# Designing a minibinder for the ribonuclease P protein component

The target is the ribonuclease P protein component of *Porphyromonas crevioricanis*.

Target sequence: MWHKDLLSIAPSMSNSSYSLSKAERLYLREQIADLHRKGKSFVAYPLRVVWLVCPIQEEVPPLRMLVSVAKRRFRRANKRNRIKRLVRENHRLRKLEISEFLSDHGLQLDLAYMMVGEQLPSFDEIGKAVTRALNRIQKELV

Starting binder sequence: ENLEDTPEFKEEFELYAENFKDDYQDVAKEYGLEDDEVANMSLEEFKEKYKDDIKAFVKKIMQ

Nothing here was measured: all structures and effects on binding are a model's predictions.

## The first helix and the target's strands

Design 1. Binder F20 rests against target H36 and M114. What does F20N do?

Result: Predicted binding is greatly reduced, and the starting binder remains the parent sequence, the one on which new substitutions are made. The variant cannot be placed reliably on the target. A small polar amide probably cannot replace the phenyl ring's broad nonpolar contact.

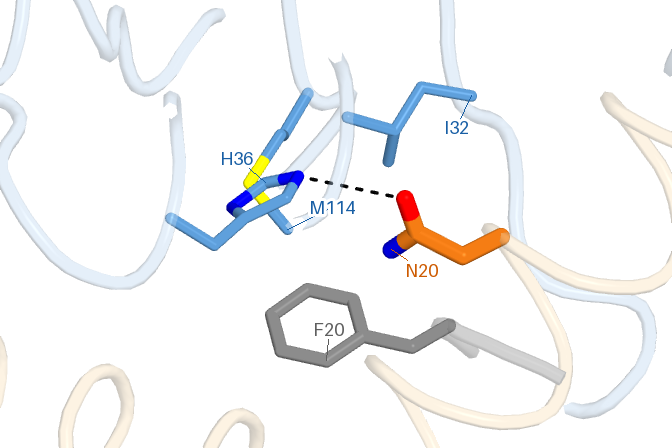
F20N near target I32, H36 and M114, with the old side chain gray, the new one orange and target residues blue. Each close-up shows one of several predicted models, with close polar atoms joined by dashes; the text counts only contacts that most of the models share.

Design 2. Binder L15 touches target R72, and D22 forms a salt bridge with target K71. Binder Y24 lies against target R29 and I32 and hydrogen-bonds to the backbone of R29 and A33. How does L15A/D22E/Y24F fare?

Result: Predicted binding is improved, and this becomes the parent sequence. A15 makes a backbone hydrogen bond to target R72 and E22 bonds to the backbone of target K71, although the salt bridges to both residues disappear. F24 still touches target R29 and I32, suggesting that the hydroxyl is dispensable. No single substitution can be credited.

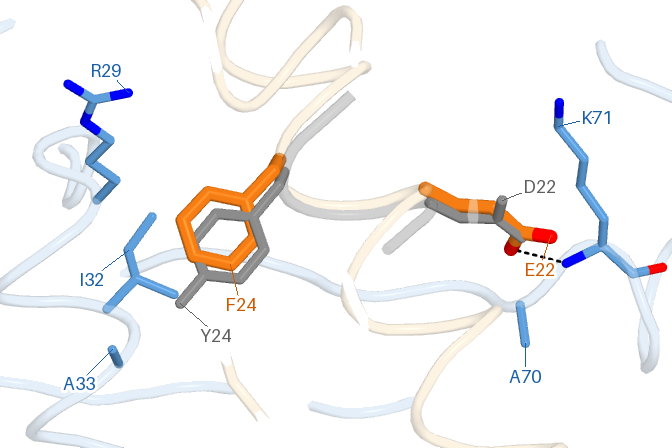
Y24F and D22E with target R29, I32, A33, A70 and K71.

Design 3. Binder E30 pairs with target R25 and R88, while I61, in the second helix, touches target R48. What follows from shortening both with E30D/I61V?

Result: Predicted binding is essentially unchanged, so the parent sequence stays. V61 still reaches target R48, but D30 has no lasting contact. The lost salt bridges may be worth little, as is common for ion pairs exposed to water.

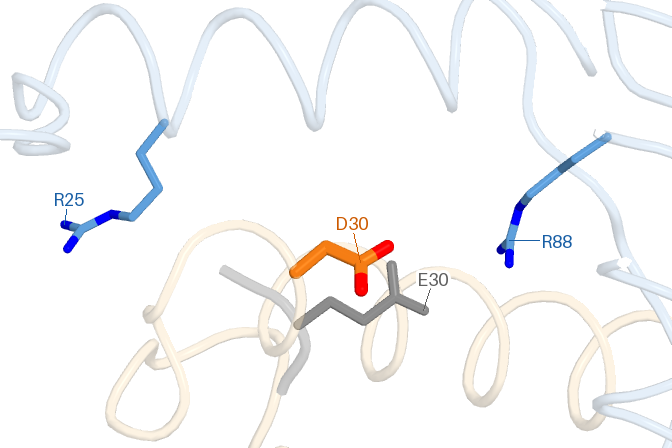
E30D with target R25 and R88.

Design 4. Binder N19 hydrogen-bonds to target S68 and touches A70, F20 meets target H36 and M114, and E22 bonds to the backbone of target K71. What is the effect of N19L/F20M/E22D?

Result: The combination is predicted to be very damaging and is dropped. L19 keeps target A70 but loses the hydrogen bond, D22 pairs with target K71, and M20 leaves its former partners for target A33. Losing the F20 ring is a plausible cause, given design 1, but is not isolated here.

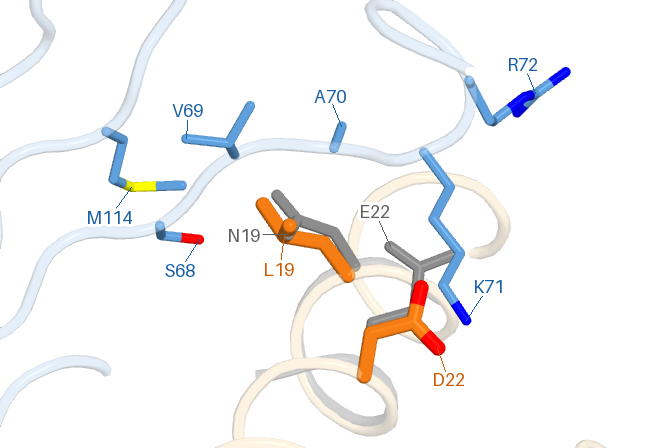
N19L and E22D with target S68, V69, A70, K71, R72 and M114.

Design 5. What happens with N19F alone, which replaces the binder's amide beside target S68 and A70 with a ring?

Result: It is predicted to stabilize the complex and is carried forward. The binder shifts, and F19 spreads over target S68, V69, A70, M114, M115 and V116, while binder Y16 gains a hydrogen bond to target R48. Covering this largely nonpolar patch likely outweighs the lost bond to S68.

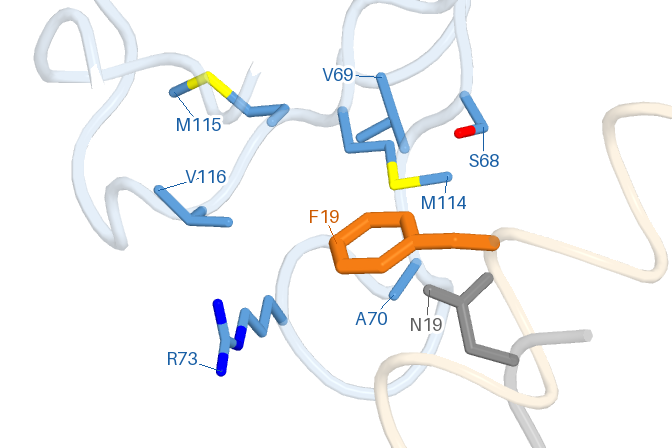
N19F with target S68, V69, A70, R73, M114, M115 and V116.

## Around target H36 and L66

Design 6. Binder D23 now hydrogen-bonds to target H36 and touches L66. Binder Y31 contacts target W2, H3, K4, L20 and L28, bonding to the backbone of H3 and K4. How does D23F/Y31T compare?

Result: It is far inferior by the score and is set aside. F23 reaches target L35, H36, L66 and A112 without the hydrogen bond, and T31 only grazes target L28. Either the missing polar bond or the missing tyrosine ring could be responsible.

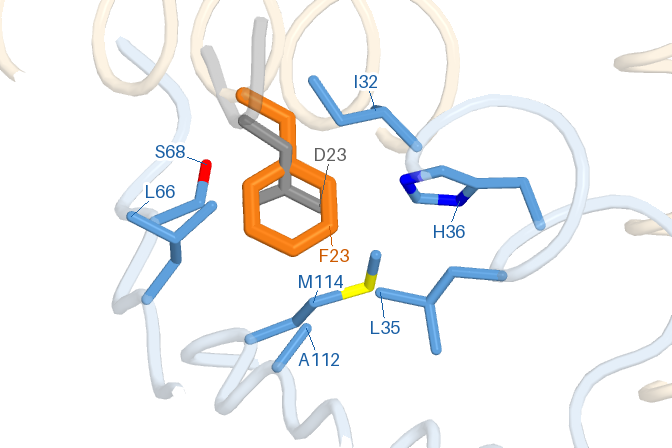
D23F with target I32, L35, H36, L66, S68, A112 and M114.

Design 7. Binder E22 touches target S68, bonds to the V69 backbone and pairs with K84. What if it changes together with binder D23, the partner of target H36 and L66, in E22D/D23F?

Result: The pair is expected to hurt badly and is not kept. The binder adopts a different placement, with F23 against target V60 and P61 and no steady partner for D22. The original acidic pair may help set the helix's position.

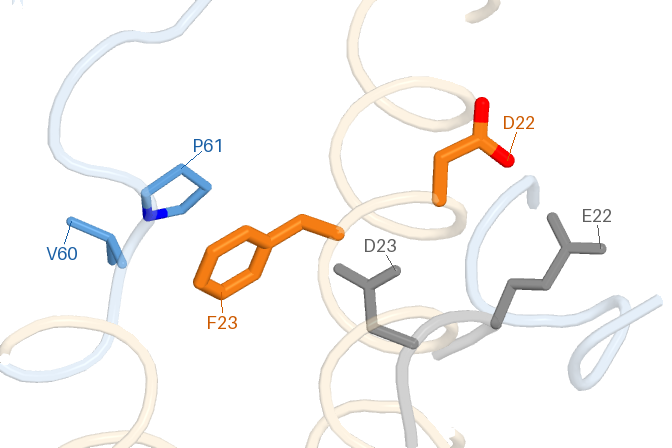
D23F and E22D with target V60 and P61, the old binder laid onto the new pose.

Design 8. Binder P7 has no regular target contact, D23 meets target H36 and L66, and V27 sits against target W2, I32 and L66. What does P7E/D23F/V27A do?

Result: Predicted binding is sharply reduced, and the parent sequence stands. E7 remains unengaged, F23 contacts target H36, L66, S68 and A112, and A27 hardly reaches target I32. Binder F19 and F20 both lose contacts. Every design with D23F fares poorly, suggesting that a ring here disturbs the helix's fit, though it is never tested alone.

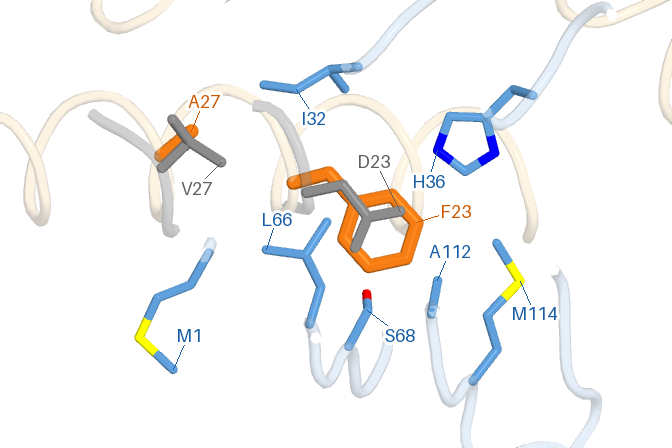
D23F and V27A with target M1, I32, H36, L66, S68, A112 and M114.

## Along target S68 to R73

Design 9. Binder A15 only brushes target A70, R72 and R73, while E22 engages target S68, V69 and K84. What comes of restoring the starting residues with A15L/E22D?

Result: The pair is predicted to be advantageous and enters the parent sequence. L15 lies against target R72 and R73, and D22 keeps the contacts E22 made. Leucine may cover the arginines' nonpolar stems better than alanine in this pose, but the two substitutions' effects cannot be separated.

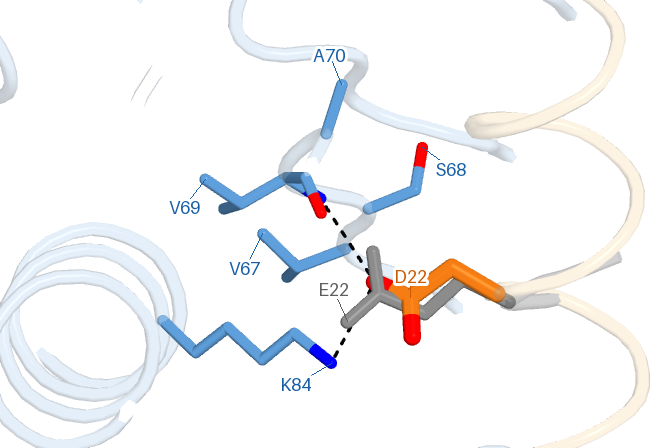
E22D with target V67, S68, V69, A70 and K84.

Design 10. Binder F19 covers target S68–A70 and M114–V116, F24 touches target R29, I32, A33 and H36, and loop residue L33 meets target L20 and R25. How does F19W/F24Y/L33D fare?

Result: It is predicted to destabilize the complex greatly and is discarded. The binder shifts: W19 bonds to target S68 but loses V116, Y24 loses target H36, and D33 finds no stable partner. Extra bulk on the helix or the loss of the loop's leucine could each contribute.

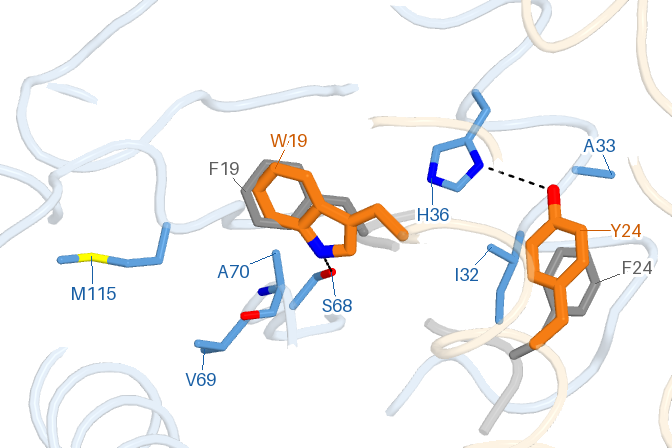
F19W and F24Y with target I32, A33, H36, S68, V69, A70 and M115.

Design 11. What does F19L do to the binder, replacing the ring over target S68–A70 and M114–V116 with a branched chain?

Result: Leucine is predicted to be tolerated, though the parent sequence keeps F19. L19 retains target S68, V69, A70 and M114, and binder D23 gains a hydrogen bond to target S68. Nonpolar contact seems to matter here more than aromaticity, which casts further suspicion on F20M in design 4.

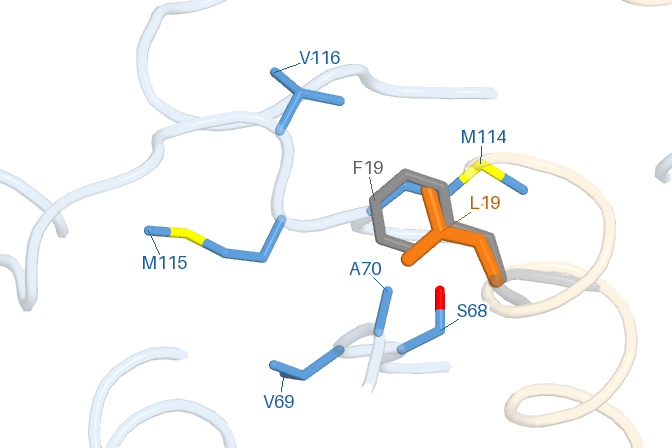
F19L with target S68, V69, A70, M114, M115 and V116.

## The binder's loop beside target R29

Design 12. Binder E37 makes only glancing contact with target R29. What is the effect of E37V?

Result: Predicted binding is about the same, and the substitution is not retained. V37 has no persistent target contact, so there is probably little surface for it to bury.

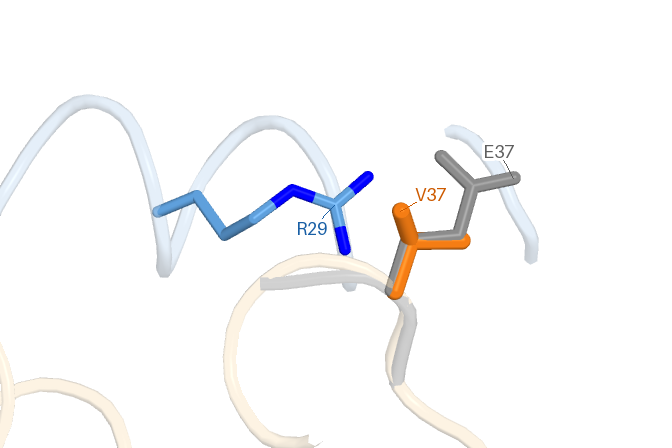
E37V with target R29.

Design 13. What about E37K, which reverses the binder's charge at that light contact with target R29?

Result: It is roughly level by the score, leaving the parent sequence in place. K37 also just skims target R29. The position appears too peripheral for its charge to matter.

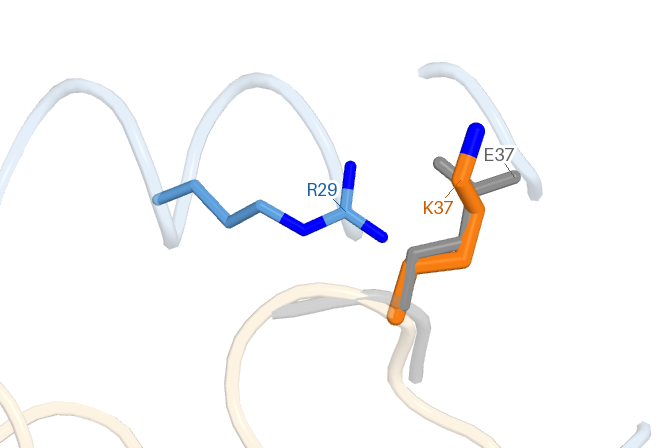
E37K with target R29.

## Target R72 and the neighboring strands

Design 14. Binder E14 lies against target R72 and forms a salt bridge with it. What does E14D change?

Result: The shorter acid is predicted to be neutral, and E14 stays. D14 preserves both interactions, probably because the long, flexible arginine can adjust.

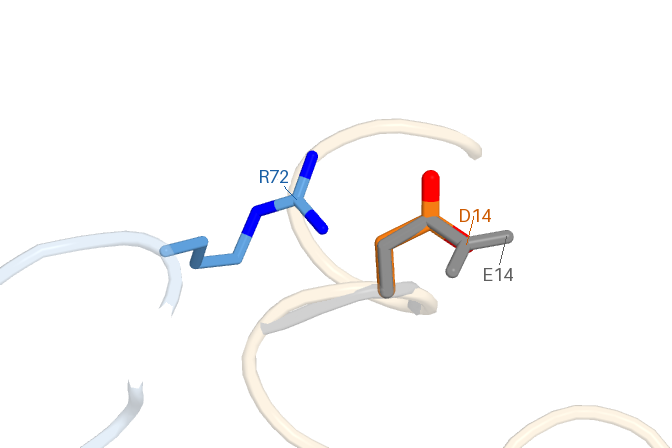
E14D with target R72.

Design 15. Binder E18 touches target A70, pairs with R72 and bonds to the backbone of K71 and R72. Binder F20 rests on target H36 and M114. How does E18W/F20L compare?

Result: Predicted binding is much reduced, so neither substitution is kept. In a shifted pose, W18 touches target R72 without the polar bonds, and L20 only grazes target I32. This fits a need for the F20 ring, although losing the E18 bonds may also matter.

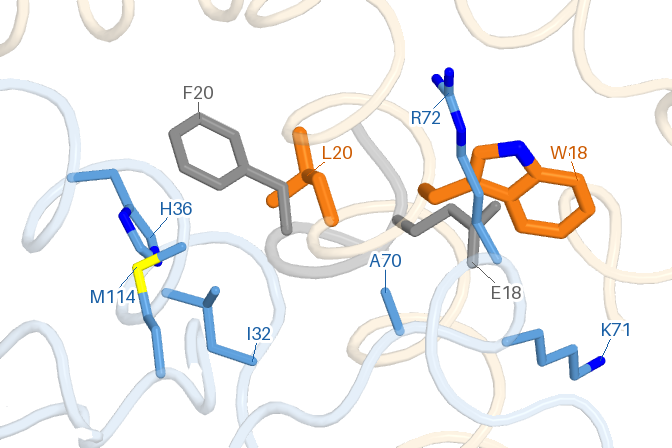
E18W and F20L with target I32, H36, A70, K71, R72 and M114.

Design 16. Binder L15 contacts target R72 and R73, and F19 covers target S68–A70 and M114–V116. What happens when both become polar in L15E/F19Q?

Result: The change is expected to hurt severely and is not adopted. The binder shifts, E15 forms a salt bridge with target R72, and Q19 bonds to target S68 and R72 and touches A70. These polar links apparently do not repay the lost nonpolar contact, including that with target M114–V116.

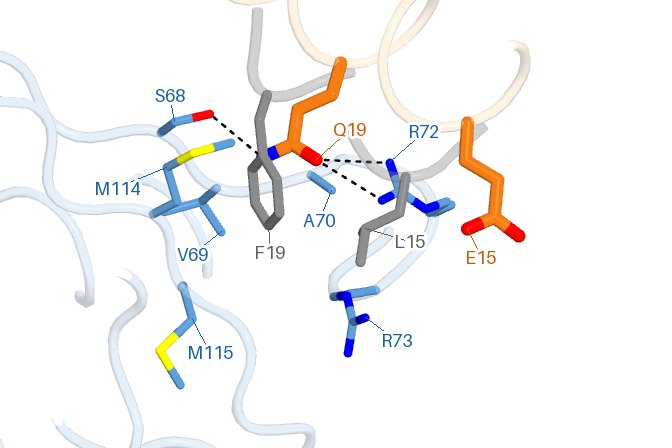
F19Q and L15E with target S68, V69, A70, R72, R73, M114 and M115.

## The whole interface

Design 9 is the best overall, far superior to the start by the score and with a confidently predicted interface. Its net change is just N19F/Y24F.

Final binder sequence: ENLEDTPEFKEEFELYAEFFKDDFQDVAKEYGLEDDEVANMSLEEFKEKYKDDIKAFVKKIMQ

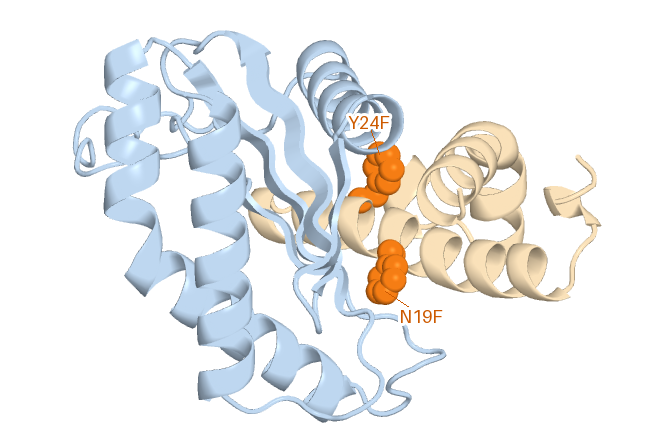
The final complex, with the target pale blue, the binder pale orange and side chains that differ from the start as orange spheres.

The predictions favor a first helix with a nonpolar center. The clearest evidence is for phenylalanine or leucine at binder position 19, over target S68–A70 and M114, and phenylalanine at position 20, against target H36 and M114. Binder L15, F24, V27, Y31 and L33 extend this surface, though none is tested alone.

Around that center, the favored design offers acids to a basic target: binder E14 and E18 to target R72, D22 to target K84, and D26 to target K84 and R88, with D23 hydrogen-bonding to target H36. Binder position 37 accepts varied chemistry, and positions 14, 30 and 61 tolerate slightly shorter side chains.

The predictions disfavor replacing binder F20. On the evidence of combined substitutions, they also caution against a ring at 23, glutamine or tryptophan at 19, tryptophan at 18, and giving up the nonpolar contacts at 27, 31 or 33.